# A nanobody against a Chromobacterium DUF1902 protein

The surface this nanobody covered on its target, a DUF1902 domain-containing protein from Chromobacterium, consisted of a helix bearing both charged and greasy side chains, a neighboring strand and the adjoining loops.

Target sequence: MKPFSVHAVRDAEAGVWVASSKDVRGLVAEASTREELVAKLKVRIPELLELNDQPLPEGEIRFRLKWEEVSTEVICD

Starting nanobody: QVQLVESGGGLVQAGGSLRLSCTASGRTSGISIMAWFRQAPGKEREFLATVDWDGGTTYYMDSVKGRFTISRDKGKNTVYLQMDSLKPEDTAVYYCTAMAWDGTLRKYWGQGTQVTVSS

Computed backbone of the complex, before any changes:
Amino acid sequence: MKPFSVHAVRDAEAGVWVASSKDVRGLVAEASTREELVAKLKVRIPELLELNDQPLPEGEIRFRLKWEEVSTEVICD
Amino acid sequence: QVQLVESGGGLVQAGGSLRLSCTASGRTSGISIMAWFRQAPGKEREFLATVDWDGGTTYYMDSVKGRFTISRDKGKNTVYLQMDSLKPEDTAVYYCTAMAWDGTLRKYWGQGTQVTVSS
């Protein structure tokens, strides 16, 4: 079974990582650190699979995280 | 061990607004997310929106994005669904759900509240 694809974007003003996914319907998760977000996703993904009446995998639930952070550069001319 | 009670449904004209409420009671400390679904006559139950109970982050299906707003008040153990710009096709029974951990993952449903949008 393919891993669920999860995208985590840094919201620097709020001080959190915010997760989204096209593979996990209804995904909502936020955390201040990467480690906390991973821990939350381990809980949240099964919750959403059950919410939407999808069978939970008998073994491990696998997901792939892509981390994105935007930096702002000052351009002087 | 979690009871969910919806309120706020009723009859409304197209273009109007309603606010649904869903209050959780019982062993609510394990609630992790809350969500809204709806089921129109002759159709399958449709997922609408979720809210992260602790952080408040929200997700919406495209069918309701921009018209519906999910929110929660942790102090009142209540989730809301503000429905604006209502259309006749929004006519359905609206259900509140909660996912909670009590040694194992559990799903709870409310009894549903009827929303009827007249043209």
């Amino acid at each position: 079974m393919k891993p669920f694809s999860v995208h985590a974007v840094r919201d620097a003003e709020a001080g959190v990582w915010v997760a989204s996914s096209k593979d996990v319907r209804g995904l909502v998760a936020e955390a201040s650190t990467r480690e906390e977000l991973v821990a939350k996703l381990k809980v949240r993904i099964p919750e959403l699979l059950e919410l939407n009446d999808q069978p939970l995998p008998e073994g491990e639930i696998r997901f792939r995280l892509k981390w994105e952070e935007v930096s702002t550069e000052v351009i002087c001319d | 061990q979690v009871q969910l009670v919806e309120s706020g449904g009723g009859l409304v004209q197209a273009g109007g607004s309603l606010r649904l409420s869903c209050t959780a009671s019982g062993r609510t400390s394990g609630i992790s997310i809350m969500a809204w679904f709806r089921q129109a006559p002759g159709k399958e139950r449709e997922f609408l929106a979720t809210v992260d109970w602790d952080g408040g982050t929200t997700y919406y299906m495209d069918s309701v994005k921009g018209r519906f707003t999910i929110s929660r008040d942790k102090g009142k153990n209540t989730v809301y669904l503000q429905m604006d710009s209502l259309k006749p096709e929004d006519t359905a029974v609206y259900y509140c759900t909660a996912m909670a951990w009590d040694g194992t993952l559990r799903k709870y449903w409310g009894q549903g509240t009827q929303v009827t949008v007249s043209s």

Every structure and change in binding described here was predicted by computation, and none was measured. Residues are numbered sequentially along each chain, without an antibody numbering scheme. Each step made one or two swaps in the template, the best design up to that point.

## CDR2 and CDR3 across the strand and helix

The opening swaps, T57S and A100T, seemed to help predicted binding. In CDR2, Thr57 had rested against the target's Val28 and hydrogen bonded to its Glu30. Serine gave up the greasy contact but held Glu30 through its backbone as well, while Thr100 in CDR3 only grazed the target's Glu47. Neither swap could be credited alone, and both entered the template.

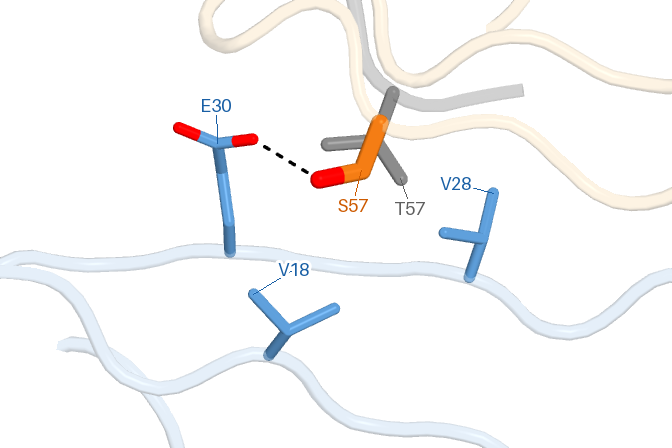
T57S near the target's Val18, Val28 and Glu30, with the old side chain gray, the new one orange and target residues blue, as in all close-ups. In every panel, a dashed line is a polar contact in that particular model; the text counts only contacts that most of the models share.

Computationally, the binder carrying V51F and D54P bound far less favorably than the template. These CDR2 positions had only brushed the target's Val28 and Lys40, and neither replacement found a steady partner. A bulky ring or a rigid proline may have distorted the loop, since the binder's Ser57 also lost its backbone bond.

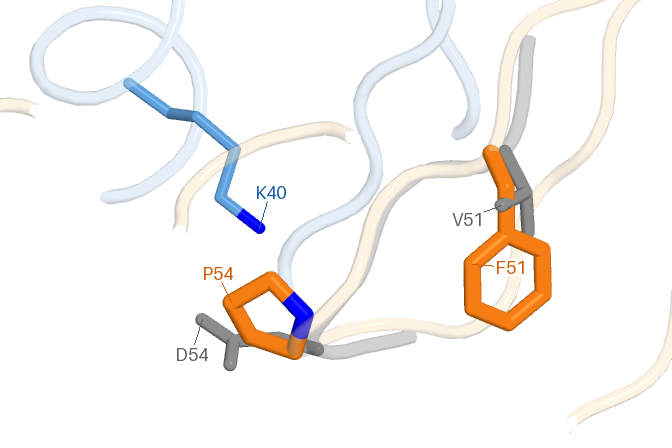
V51F and D54P with the target's Lys40.

M99I was expected to weaken binding sharply. Isoleucine in CDR3 met the same target residues as methionine: Glu47, Glu50 and Leu51. However, the binder's Ser32 and Ser57 lost backbone hydrogen bonds, so the stiffer, branched side chain may have shifted how the nanobody sat.

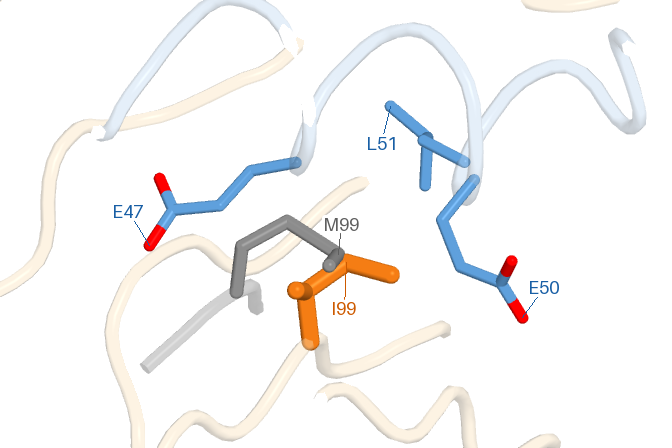
M99I beside the target's Glu47, Glu50 and Leu51.

The binder bearing D52E and S57K fell far short of the template in the predictions. Glu52 kept the aspartate's salt bridges to the target's Lys40 and Arg44, and Lys57 formed one with its Glu30. Yet the hydrogen bonds from both old residues to Glu30 disappeared, as did the bond from the binder's Thr50 to the target's Gly26. Longer side chains perhaps crowded the strand despite their suitable charges.

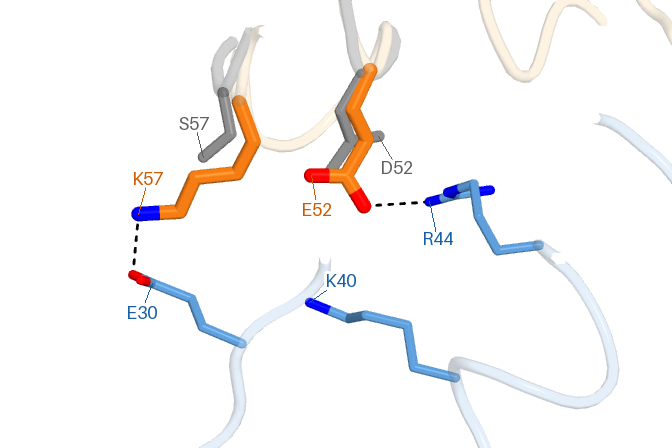
D52E and S57K near the target's Glu30, Lys40 and Arg44, with the old binder laid onto the new pose.

Introduced together, D54Y and K107S greatly impaired modelled binding. In CDR3, Lys107 had bonded to the backbone of the target's Glu50, leaned on Leu51 and paired with Asp53. Serine reached none of them, and Tyr54 lost even the aspartate's faint touch on the target's Lys40. Removing the lysine was the likelier cause, though it was not tested separately.

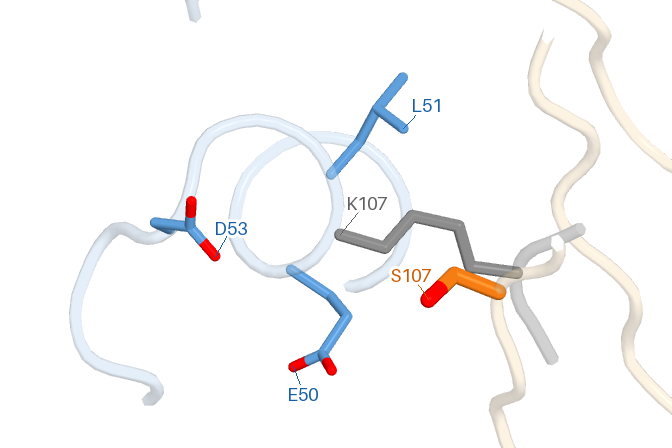
K107S with the target's Glu50, Leu51 and Asp53.

The G55A and Y59N changes seemed to hurt predicted binding. Ala55 pressed on the target's Glu30, which glycine had only skimmed. Asn59 kept the tyrosine's contact with the target's Gly26 and traded Val28 for Leu27, bonding to its backbone. Those gains apparently did not offset losing the aromatic ring and the backbone bonds of the binder's Ser32 and Ser57.

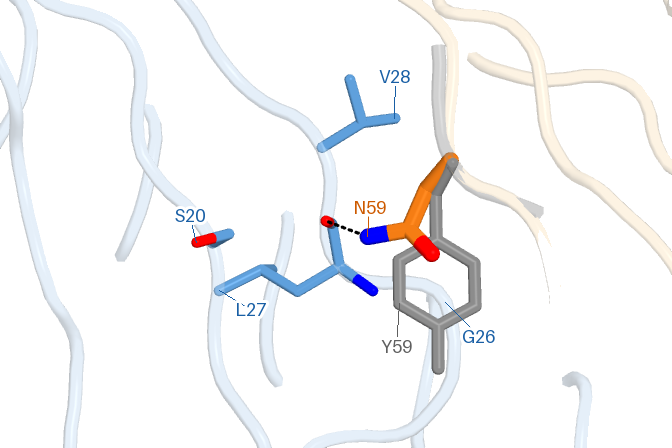
Y59N near the target's Ser20, Gly26, Leu27 and Val28.

## The helix face and its edges

Computationally, the binder carrying I33A bound much less favorably than the template. Ile33 in CDR1 had nestled against the target's Arg44 and Leu48. Alanine merely brushed Lys40 and Arg44, and the nanobody adopted a different pose, suggesting that isoleucine's greasy bulk helped seat it.

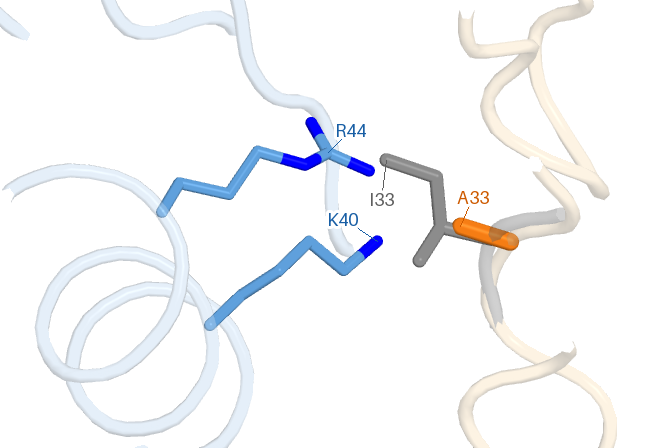
I33A near the target's Lys40 and Arg44, with the old binder laid onto the new pose.

S57G with L105W was expected to weaken binding. Gly57 gave up the serine's bonds to the target's Glu30 and only grazed Val28. In CDR3, Leu105 had lain across the target's Pro46, Glu47 and Glu50, whereas tryptophan kept just Glu47 and reached Val43. Either change could have been responsible.

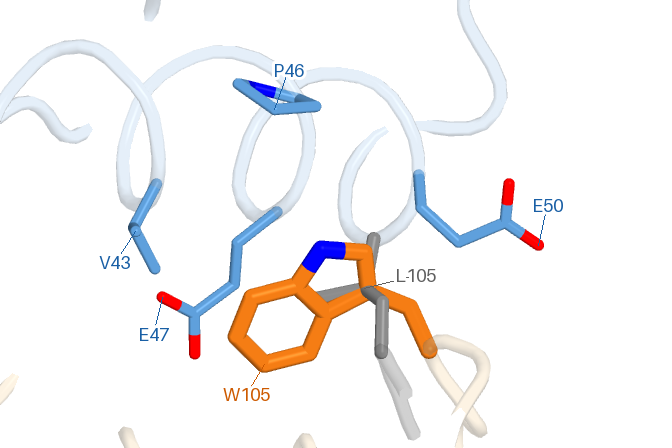
L105W with the target's Val43, Pro46, Glu47 and Glu50.

The binder bearing D52E and S57T underperformed the template in the predictions. Glu52 again preserved the salt bridges to the target's Lys40 and Arg44, and Thr57 touched its Val28 and Glu30, but neither hydrogen bonded to Glu30. As in the earlier glutamate variant, the binder's Thr50 let go of the target's Gly26, hinting that position 52 had little room for extra length.

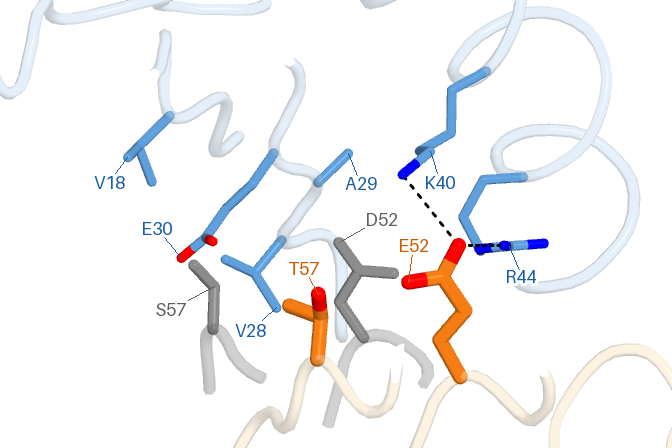
D52E and S57T among the target's Val28, Ala29, Glu30, Lys40 and Arg44.

When introduced into the template, I33H and L105F severely impaired predicted binding. Both put rings where aliphatic side chains had met the target's helix, around Leu48 and Pro46 respectively. No reliable pose emerged, so the new contacts could not be read.

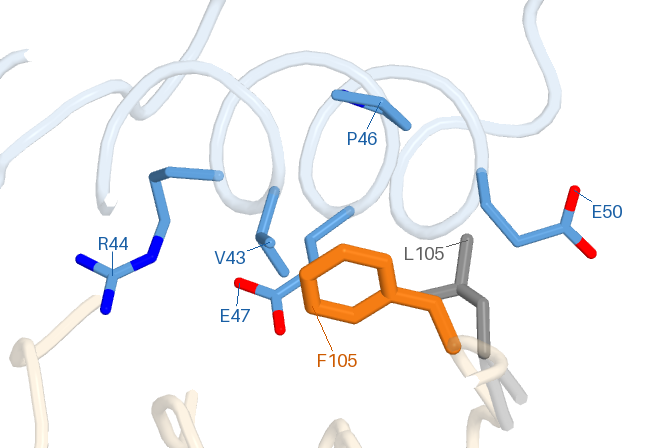
L105F near the target's Arg44, Pro46, Glu47 and Glu50, with the variant laid onto the earlier design's pose.

The D54S and S57T changes seemed to hurt modelled binding. Ser54 turned a faint contact with the target's Lys40 into a hydrogen bond. Thr57 regained the target's Val28 and still bonded to Glu30, but lacked serine's backbone bond. That loss, or the removal of a negative charge near Lys40, may have outweighed the gains.

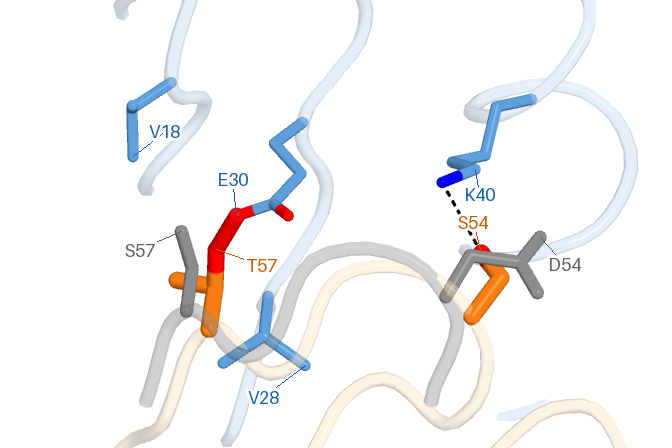
S57T and D54S with the target's Val18, Val28, Glu30 and Lys40.

Computationally, the binder carrying T100K bound less favorably than the template. Threonine had hardly reached the target's Glu47, and lysine found no lasting partner. Any effect was probably indirect: the binder's Trp101 gained contact with Glu47, while its Ser32 and Leu105 loosened their hold on the helix.

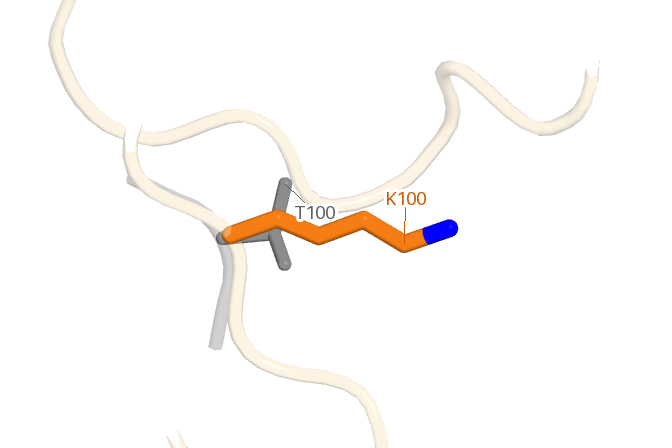
T100K, with no target residue close enough to draw.

S32K with L105Y was expected to weaken binding greatly. Ser32 in CDR1 had hydrogen bonded to the target's Arg44 and Glu47, and Leu105 had covered the helix near Pro46. Both replacements were larger, but without a trustworthy pose, crowding remained a guess.

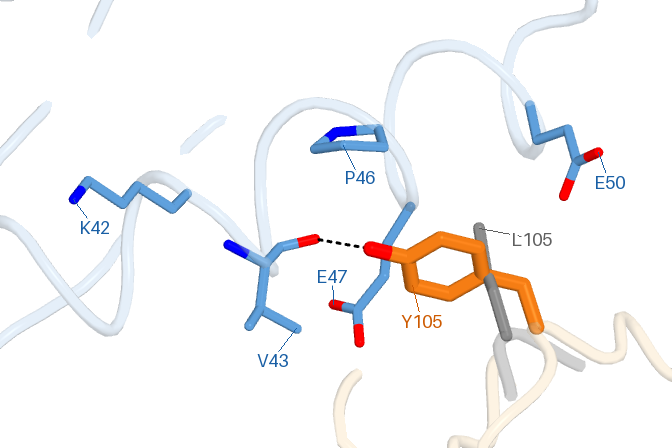
L105Y near the target's Lys42, Val43, Pro46, Glu47 and Glu50.

## Around Glu30 and Arg44 of the target

The binder bearing D52S outperformed the template in the predictions. Asp52 had formed salt bridges with the target's Lys40 and Arg44, but it also sat close to the like-charged Glu30. Neutral serine hydrogen bonded to both Glu30 and Arg44 and tucked against Val28. A small hydroxyl side chain probably suited this spot between opposite charges, although the binder's Asp54 now lay near Glu30. This design became the template.

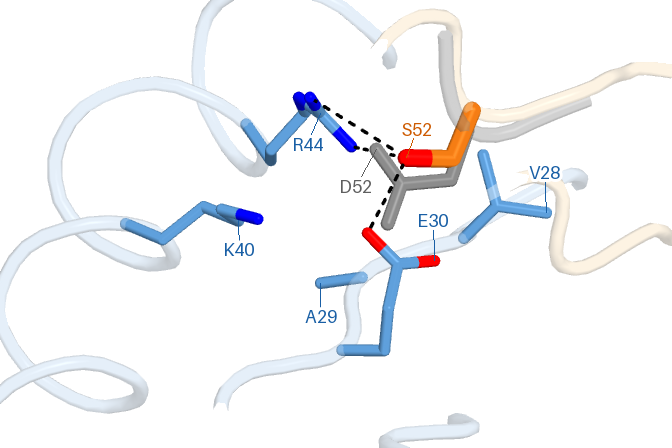
D52S among the target's Val28, Ala29, Glu30, Lys40 and Arg44.

When introduced into this binder, S32G had little effect on predicted binding. Glycine only skimmed the target's Arg44 and Glu47, giving up serine's hydrogen bonds, while the binder's Tyr59 and Trp101 picked up contacts. The bonds were apparently dispensable or compensated for, and the template kept serine.

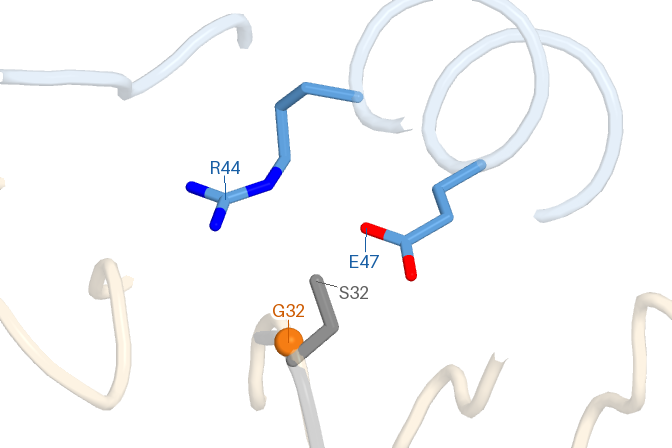
S32G with the target's Arg44 and Glu47.

The I33E change seemed to hurt predicted binding badly, and it left no dependable pose. Glutamate might have paired with the target's Arg44, but it would also have put a charge where isoleucine had met greasy Leu48. As with alanine, losing the hydrophobic fit was a plausible cause.

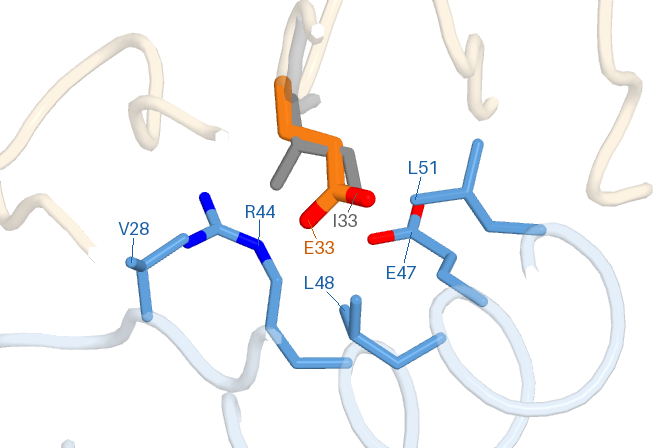
I33E near the target's Arg44, Glu47, Leu48 and Leu51, with the variant laid onto the earlier design's pose.

Computationally, the binder carrying S32V and K107R bound far less favorably than the template. Valine removed the hydroxyl facing the target's Arg44 and Glu47, while arginine kept the charge facing its Asp53 but changed the shape. The pose was too uncertain to explain the drop.

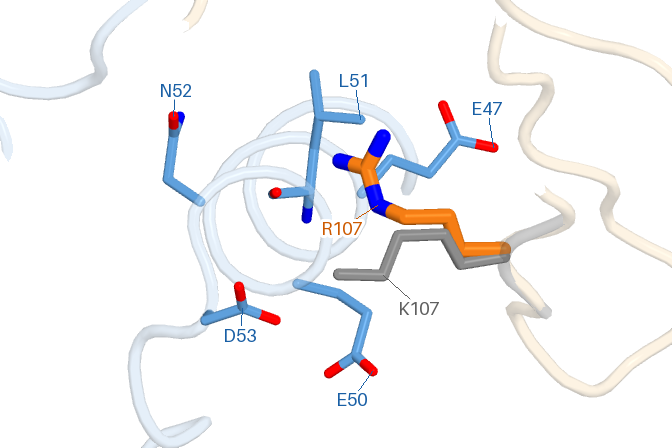
K107R near the target's Glu50, Leu51, Asn52 and Asp53, with the variant laid onto the earlier design's pose.

S32R was expected to leave binding about as it was. Arginine replaced serine's hydrogen bonds with a salt bridge to the target's Glu47, while the binder's Met99, Trp101 and Leu105 each lost some contact with the helix. The changes may have cancelled out, and the swap was not kept.

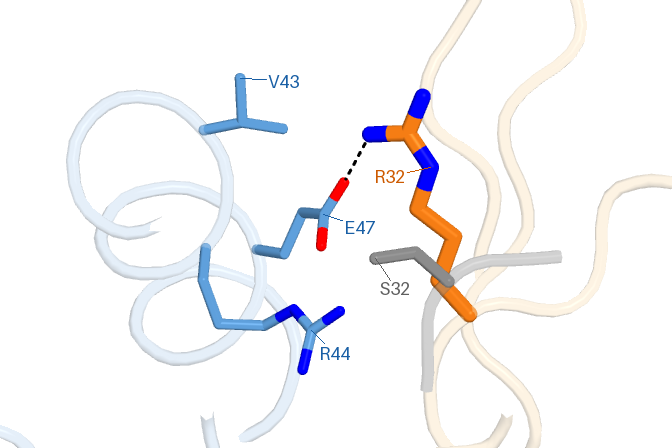
S32R with the target's Val43, Arg44 and Glu47.

## The whole interface

The best design carried D52S, T57S and A100T, and its predicted binding was far better than that of the starting nanobody, with a confidently modelled interface.

Final nanobody: QVQLVESGGGLVQAGGSLRLSCTASGRTSGISIMAWFRQAPGKEREFLATVSWDGGSTYYMDSVKGRFTISRDKGKNTVYLQMDSLKPEDTAVYYCTAMTWDGTLRKYWGQGTQVTVSS

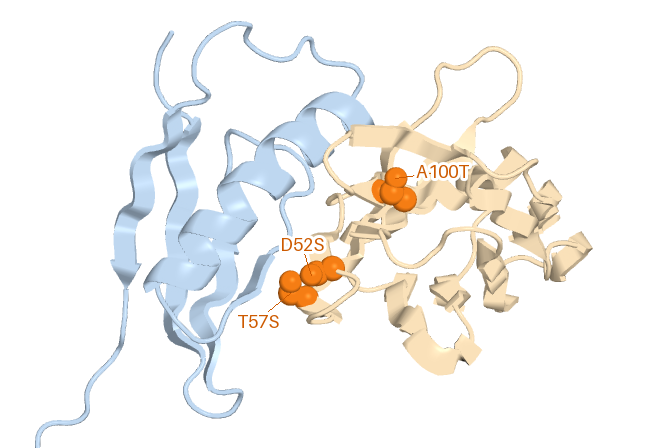
The final complex, with the target pale blue, the binder pale orange and the side chains that differ from the start as orange spheres.

Along the target's helix, the predictions favored hydrophobic side chains of particular shapes: the binder's Ile33 against Arg44 and Leu48, and its flexible Met99 against Glu47, Glu50 and Leu51. Shrinking or charging position 33 was costly, as was isoleucine at 99. The binder's Leu105 and Lys107, the latter paired with the target's Asp53, also looked worth keeping, though they were only ever changed alongside other residues.

At the strand, the predictions favored small polar residues, with the binder's Ser52 and Ser57 bonding to the target's Glu30. Its Asp54 supplied the salt bridges to the target's Lys40 and Arg44 in the final model. Position 32 was more forgiving, accepting glycine or arginine without gain. The computed outcomes argued against an acid at 52, lysine at 100 and, more tentatively, a long side chain at 57 or an aromatic ring at 105.